Designing a nanobody against a Corynebacterium phoceense ABC transporter ATP-binding protein

The target is the ABC transporter ATP-binding protein from Corynebacterium phoceense.

Target sequence: MLAIVVALSANAELTLLDEPYLGLDDTNRTIFYDNLPHDRTMVVATHALEESAQHFDRFLLMGEGMQDYSAAELDDAFVVAPGSPDLAPHAVRTEEIAGQSRMVVPRGIVDGTPLPLADAVRILGGQR

Starting nanobody, numbered sequentially along the chain: EVQLVESGGGLVQAGGSLRLSCVASGITSSINNMAWYRQPPGNERDWVATIAFVLTLYADSVKGRFTVSRDNAKNTLYLQMNSLEPEDTATYYCWDPKNKIWGQGTLVTVSS

This is the structural model for those sequences.
């Protein structure tokens, strides 16, 4: 299981939160995000990838080492396209959805649907 | 404005090793996704290896012998080639799929 560490912009002080969303309803989660301090570095450890993608701009992926990515890098990383033999060498993931083969490839190989950030994180974090 | 410059090619005996470098300049965004291709004499350009962030992918013909890596501080992509065979003789190119830019290539010749 991948533990995701999400960080806000740095300052001289650091605050660590472990799974701060656990048990919060949608209203209390919105209050939590609206009240995050911006005068310090906030590090949030969470498995809530889809939610984190909406609120944070840096992602630290923990495994054998630490990998530091911006949200912009992850949003721009991969696309999803119809599967083909020509794409297979570039595919970091192959899926079958409704009987159709689909391949996740690095951006720029072919035109495709941008892969959501949470899915990019799952792909990169599964490299253990 | 973006340029890719390969280096490190040369003549090597079968069984030998070489390390190729590809230096990227003029990059305004991350070079996280890069690839190596090669063009044997008289043939089409073939895919060799891809690095996508921390993920690496290899053509079957080079798996276990070639290793792609990246040094972000130097904006440099590497290809370590071990256990070279005469069939590895080709001009090697790096490719940036985001900007759709090829390097000029570096020639590798593997003699028997």
């Amino acid at each position: 299981m991948l533990a995701i560490v999400v960080a806000l912009s740095a300052n001289a002080e650091l605050t660590l939160l472990d799974e701060p969303y656990l048990g919060l309803d949608d209203t209390n989660r919105t209050i939590f995000y609206d009240n995050l301090p911006h005068d310090r570095t906030m590090v949030v450890a969470t498995h809530a990838l889809e939610e984190s993608a909406q609120h944070f701009d840096r992602f630290l992926l923990m495994g054998e080492g630490m990998q530091d990515y911006s949200a912009a890098e992850l949003d721009d990383a991969f696309v999803v396209a119809p599967g083909s033999p020509d794409l297979a060498p570039h595919a970091v993931r192959t899926e079958e959805i409704a009987g159709q083969s689909r391949m996740v490839v690095p951006r720029g190989i072919v035109d495709g649907t941008p892969l959501p950030l949470a899915d990019a994180v799952r792909i990169l974090g599964g490299q253990r | 404005e973006v340029q890719l410059v390969e280096s490190g090619g040369g003549l090597v005996q079968a069984g030998g090793s070489l390390r190729l470098s590809c230096v990227a300049s003029g990059i305004t965004s991350s070079i996280n996704n890069m690839a190596w291709y090669r063009q044997p004499p008289g043939n089409e350009r073939d895919w060799v290896a891809t690095i996508a962030f921390v993920l690496t992918l290899y053509a079957d013909s080079v798996k276990g012998r070639f290793t792609v890596s990246r040094d972000n501080a130097k904006n440099t992509l590497y290809l370590q080639m071990n256990s070279l065979e005469p069939e590895d003789t080709a001009t090697y190119y790096c490719w940036d799929p985001k900007n759709k830019i090829w390097g000029q290539g570096t020639l590798v010749t593997v003699s028997s």

All structures and mutational effects described here are computed rather than measured.

1. The interface after V54N/W95L is predicted to be less stable than that of the starting design, our first baseline. In that design, binder Val54 in CDR2 rests against target Gln67, and binder Trp95 in CDR3 grazes target Gly108. The mutant cannot be placed reliably on the target, so its contacts are unknown. Making one side chain polar and the other smaller may cost nonpolar packing. Neither mutation is kept.

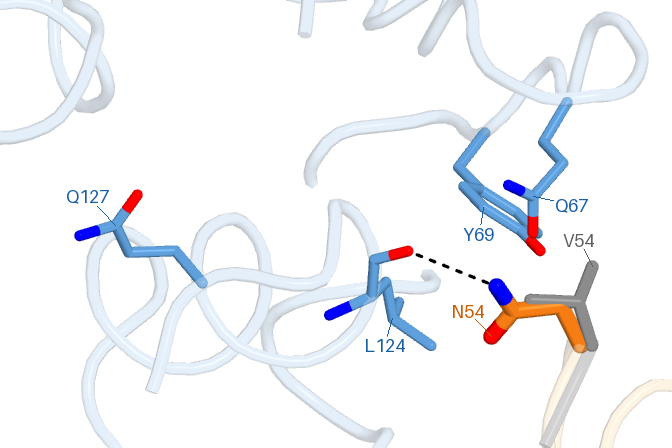
V54N near target Gln67, Tyr69 and Leu124, with the old side chain gray, the new one orange and target residues blue. Throughout, dashed lines are the polar contacts of just the one model drawn; the text follows the consensus of the predictions, so the two can differ.

2. The N33G/L57H mutant is expected to bind less tightly than the baseline. Binder Asn33 in CDR1 hydrogen-bonds to the backbone of target Ala77, while binder Leu57 in CDR2 lies against target His90 and Val92. Glycine removes a side chain and histidine replaces a hydrocarbon with a polar ring, and either could explain why no dependable binding mode emerges. The baseline stands.

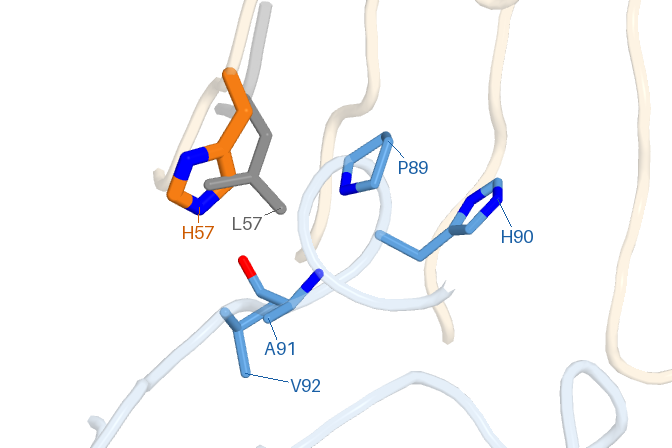
L57H with target Pro89, His90, Ala91 and Val92.

3. Under S29A/L55I, predicted affinity rises sharply. Binder position 29 in CDR1 makes no lasting contact as serine or alanine. In CDR2, Ile55 meets target Val92 and Leu124, just as leucine did. Elsewhere, target His90 trades its contact with binder Trp47 for packing against binder Tyr37 and Thr50 and a hydrogen bond to the latter, while binder Pro97 leaves target Gly108. Isoleucine branches closer to the backbone and may seat the loop differently, although its effect is not separated from that of S29A. Both mutations enter the baseline.

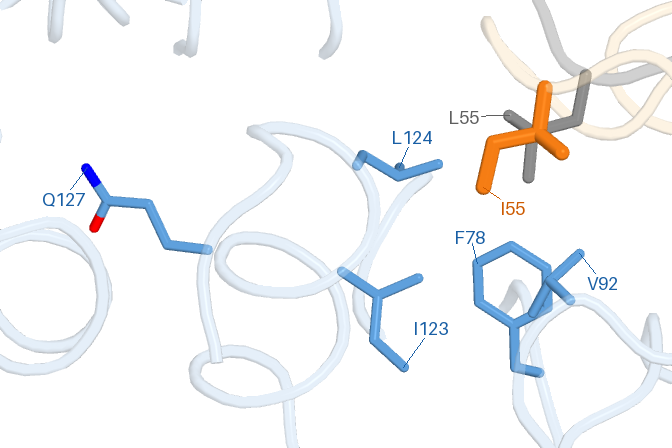
L55I with target Phe78, Val92, Ile123 and Leu124.

4. In the I55W/P97E mutant, the modelled interaction is greatly weakened. In the baseline, binder Ile55 sits against target Val92 and Leu124, and binder Pro97 in CDR3 against target Ile109. The mutant has no well-defined position on the target. Tryptophan may be too bulky for the first site, and glutamate brings a charge to a nonpolar neighbor at the second. Both are discarded.

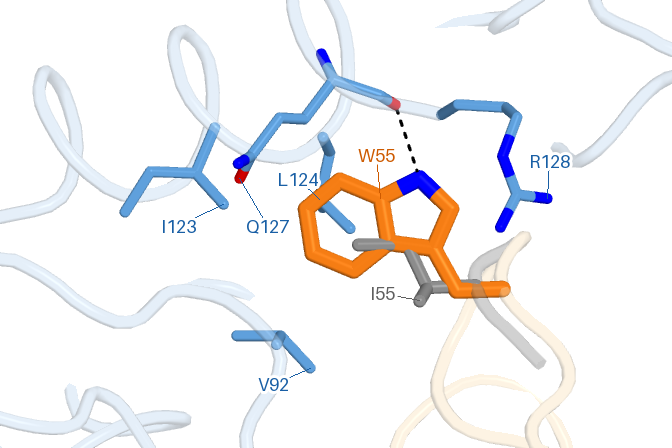
I55W with target Val92, Ile123, Leu124 and Gln127.

5. The interface after I55G/P97R is predicted to be far less stable. Glycine removes the side chain that reached target Val92 and Leu124, and arginine puts a long, charged group where proline met target Ile109. Again no reliable complex is found. Lost hydrophobic contact is a reasonable explanation at either site, and the baseline is unchanged.

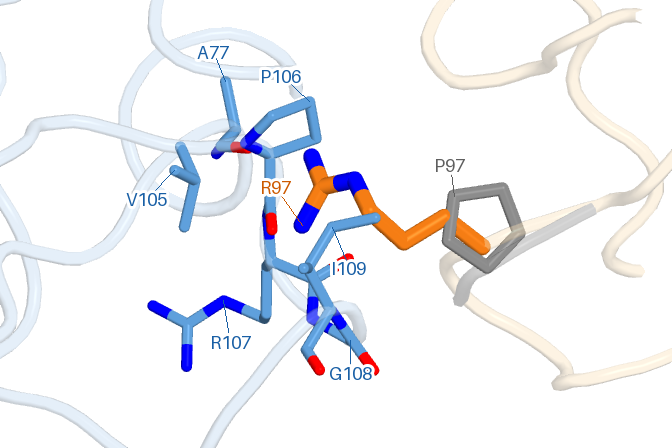
P97R laid onto the baseline's pose, near target Pro106, Arg107, Gly108 and Ile109.

6. The N33D/L57G mutant is expected to bind much less tightly than the baseline. Binder Asn33 bonds to the backbone of target Ala77 and touches target Pro106, while binder Leu57 covers target His90. Aspartate has asparagine's shape but is charged and lacks its hydrogen-bond donor, and glycine offers no side chain to pack. Either may matter, but the mutant's placement is too uncertain to tell. Neither is retained.

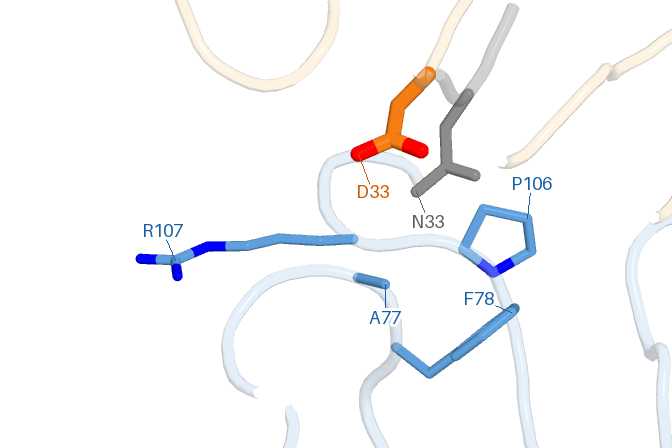
N33D with target Ala77, Phe78, Pro106 and Arg107.

7. Under P97Q/K100H, computed affinity holds about steady. Binder Gln97 keeps proline's contact with target Ile109, and binder His100 leans on target Gly108, whose backbone had hydrogen-bonded to the lysine. Among other shifts, binder Asn33 moves its hydrogen bond from the backbone of target Ala77 to that of Arg107, and target His90 loses a bond to binder Tyr37 but regains binder Trp47. Gains and losses seem to cancel, and the baseline stays.

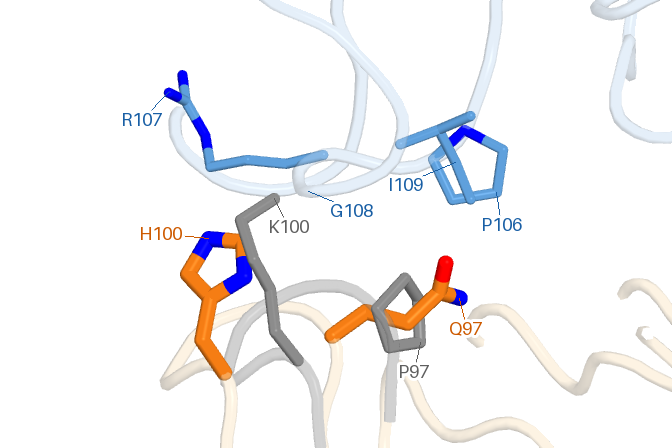
P97Q/K100H with target Pro106, Arg107, Gly108 and Ile109.

8. In the A52L/F53Y mutant, the predicted interaction is much weaker. Binder Ala52 abuts target Phe78, and its CDR2 neighbor Phe53 nestles among target Tyr69, Glu73, Leu74, Ala77, Phe78 and Leu124. This largely nonpolar site may lack room for leucine or for tyrosine's hydroxyl, though there is no trustworthy mutant structure to confirm it. Both mutations are dropped.

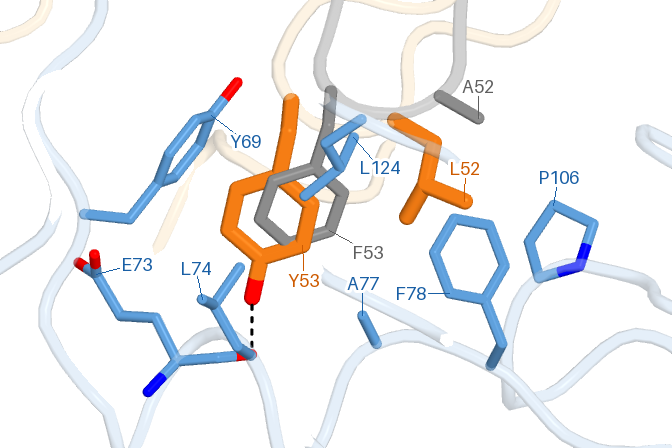
A52L/F53Y with target Tyr69, Glu73, Leu74, Phe78 and Leu124.

9. The interface after P97I/K98Y is predicted to be more stable. Where proline reached only target Ile109, binder Ile97 spans target Pro106, Gly108 and Ile109. Binder Tyr98 gives up lysine's salt bridge to target Asp76 and lies against target Arg107, and binder Lys100 gains packing against target Gly108. Broader coverage of this target loop plausibly outweighs the lost charge pair. The two mutations join the baseline together.

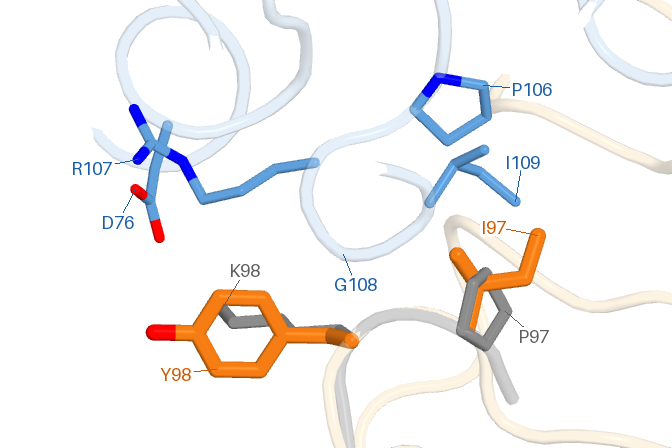
P97I/K98Y with target Asp76 and the Pro106 to Ile109 loop.

10. The A52G/I55V mutant is expected to bind far less tightly than the baseline. Each mutation trims just one carbon, from binder Ala52 beside target Phe78 and from binder Ile55 beside target Val92 and Leu124, yet no convincing complex remains. CDR2 may need to fill this surface closely, and glycine may also loosen the loop. Neither change is kept.

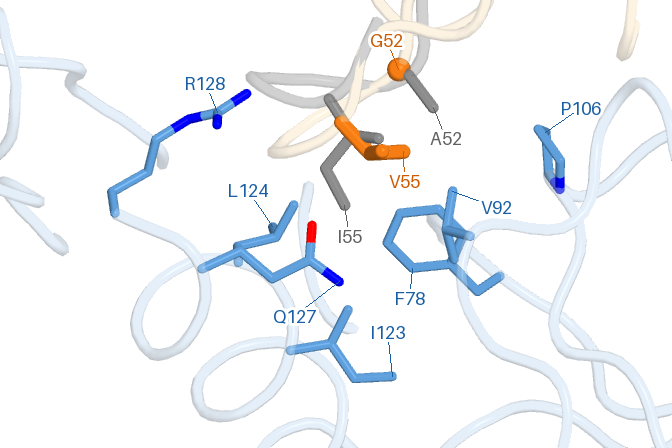
A52G/I55V laid onto the baseline's pose, near target Phe78, Val92 and Leu124.

11. Under W95F/I97D, predicted affinity falls steeply. Binder Trp95 and Ile97 both touch target Ile109 in the baseline, with Ile97 also covering target Pro106 and Gly108. The mutant's contacts cannot be assigned with confidence. Burying aspartate against this nonpolar stretch would probably be costly, and the smaller ring at 95 may add to the loss. The baseline stands.

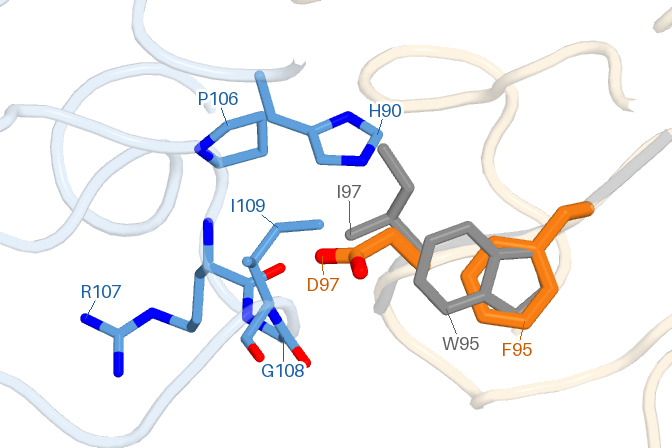
W95F/I97D laid onto the baseline's pose, near target His90, Pro106 and Ile109.

12. In the N33S/K100N mutant, the modelled interaction is strengthened. Binder Ser33 still touches target Pro106 but lacks asparagine's bond to the target Ala77 backbone, and binder Asn100 gives up lysine's contact with target Gly108. Binder Trp95 shifts from target Ile109 to His90, binder Tyr98 gains target Asp76, and binder Ile97 loses target Gly108. These contacts do not readily explain the improvement. Both mutations are carried forward.

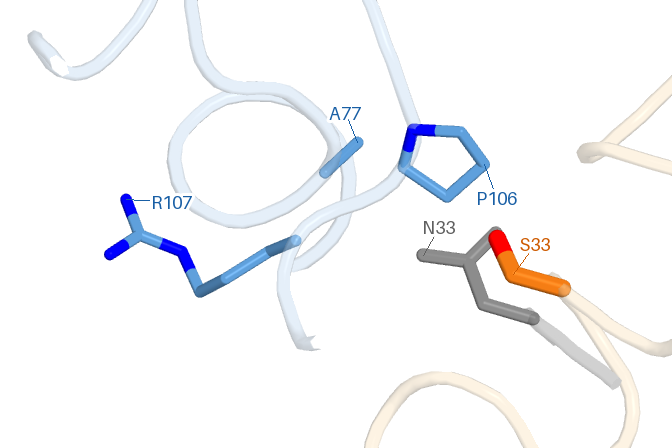
N33S with target Ala77, Pro106 and Arg107.

13. The interface after N32Y/A35L is predicted to be much less stable. In CDR1, binder Asn32 hydrogen-bonds to target Glu73, and binder Ala35 only brushes target His90. Both replacements are larger, and the mutant finds no clear seat on the target. Tyrosine may break the hydrogen bond, or leucine may crowd its surroundings. Both are set aside.

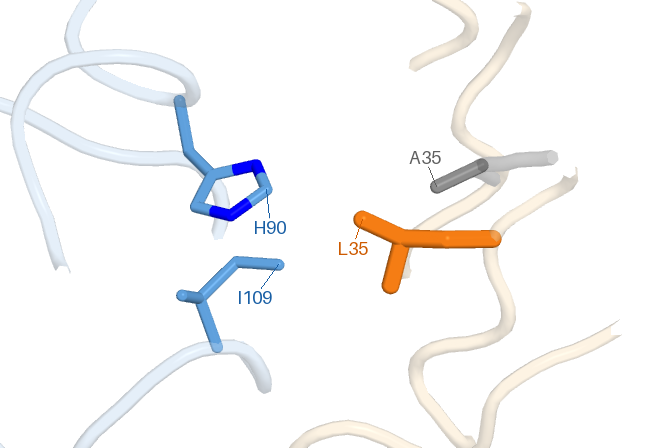
A35L with target His90 and Ile109.

14. The V54Y/L57D mutant is expected to bind far less tightly than the baseline. Binder Tyr54 keeps valine's contacts with target Gln67 and Leu124 and bonds to the latter's backbone, but loses target Leu61 and Tyr69. Binder Asp57 abandons target His90 and merely skims Pro89. Binder Ala52 also leaves target Phe78, and framework Arg70 and Asn72 lose their hydrogen bonds to target Tyr69 and Gln67. The new bond apparently cannot repay these losses, and the baseline is retained.

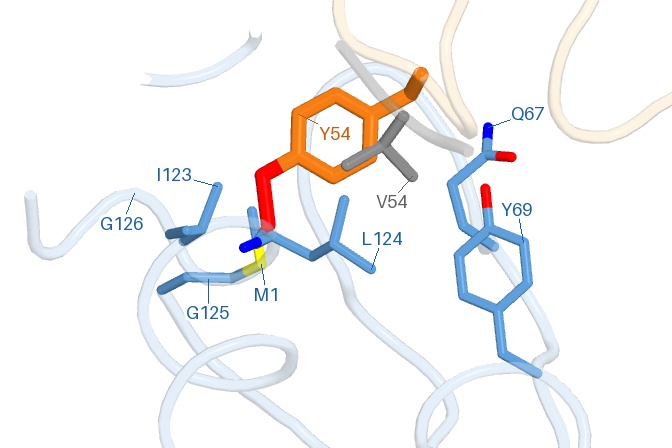
V54Y with target Gln67, Tyr69, Ile123 and Leu124.

15. Under I55L/I97P, which restores two starting residues, computed affinity drops sharply. Binder Leu55 still meets target Val92 and Leu124, while binder Pro97 keeps target Ile109 but loses Pro106. Binder Trp95 regains target Ile109, but binder Thr50 and Val54 no longer pack against target His90 and Leu61, respectively. The result supports the isoleucines as a pair without showing which matters more, and both stay.

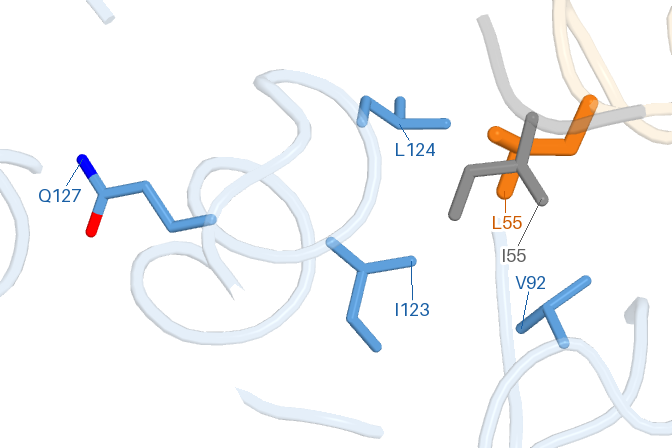
I55L with target Val92, Ile123, Leu124 and Gln127.

16. In the F53I/I55N mutant, the predicted interaction is greatly weakened. Binder Ile53 retains part of phenylalanine's site but falls short of target Glu73 and Leu74, and binder Asn55 keeps target Val92 but not Leu124. Target Glu73 gains contact with binder Ile31 while losing its bond to binder Asn32, and binder Tyr98 leaves target Asp76. Poorer filling of the hydrophobic patch is a likely cause. Neither mutation is adopted.

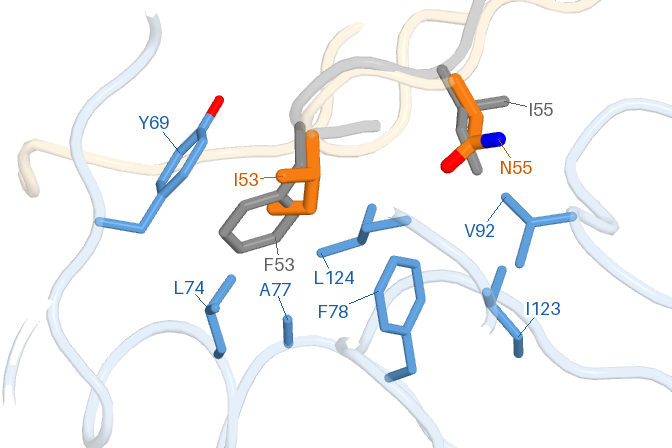
F53I/I55N with target Tyr69, Leu74, Phe78, Val92 and Leu124.

17. The interface after F53W/V54T is predicted to be less stable. Binder Trp53 touches the same target residues as phenylalanine. Binder Thr54 gains a hydrogen bond to the target Leu124 backbone but loses valine's packing against target Leu61 and Leu124. Binder Asn32 loses its bond to target Glu73, and binder Ala52 and Tyr98 their packing against target Phe78 and Asp76. The larger ring may displace its neighbors, or threonine may be too polar here. The baseline stands.

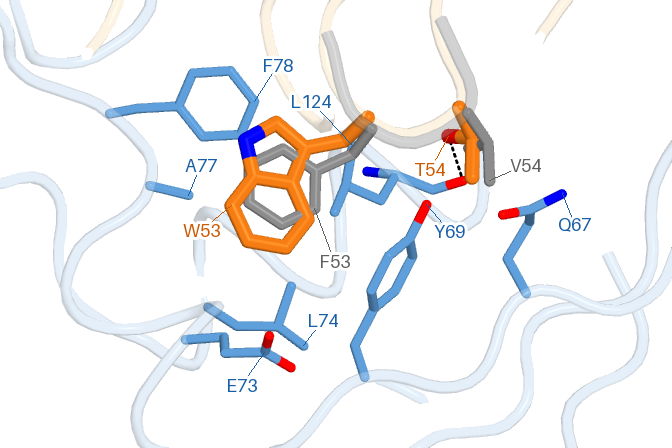
F53W/V54T with target Gln67, Tyr69, Glu73, Phe78 and Leu124.

The best design is mutant 12, which carries S29A/N33S/L55I/P97I/K98Y/K100N. It is predicted to bind far better than the starting nanobody, although confidence in its modelled interface is only moderate.

Final sequence: EVQLVESGGGLVQAGGSLRLSCVASGITASINSMAWYRQPPGNERDWVATIAFVITLYADSVKGRFTVSRDNAKNTLYLQMNSLEPEDTATYYCWDIYNNIWGQGTLVTVSS

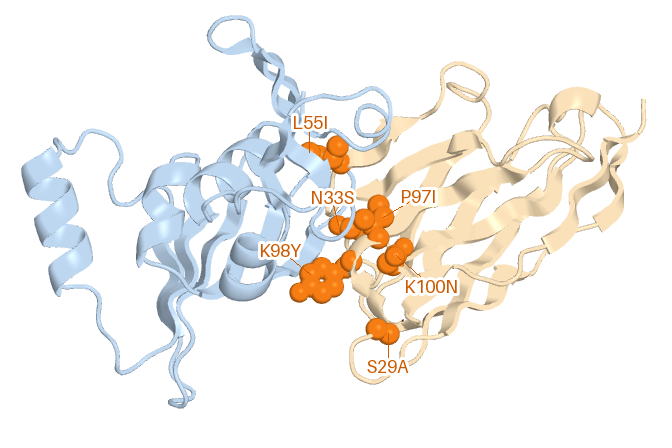
The final complex, with the target pale blue, the binder pale orange and side chains that differ from the start as orange spheres.

Because every mutant pairs two mutations, preferences at single positions are inferences. The predictions favor a closely fitted, hydrophobic CDR2: a small Ala52 against target Phe78, Phe53 among target Tyr69, Leu74, Ala77, Phe78 and Leu124, a compact Val54 reaching target Leu61, and Ile55 on target Val92 and Leu124. Binder Leu57, Tyr37, Thr50 and Trp95 gather around target His90. In CDR3, they favor nonpolar Ile97 on target Pro106 and Ile109, together with aromatic Tyr98 beside target Asp76 and Arg107. The small polar pair Ser33 and Asn100 is also preferred, and binder Asn32, Arg70 and Asn72 supply hydrogen bonds to target Glu73, Tyr69 and Gln67.

The predictions disfavor mutants that enlarge, trim or add polarity to binder positions 52 to 55, replace Leu57 with glycine or a polar residue, put a charge at 97, shrink Trp95, or add bulk at 32 and 35. On this target, they generally favor well-fitted nonpolar packing over a hydrogen bond gained at its expense.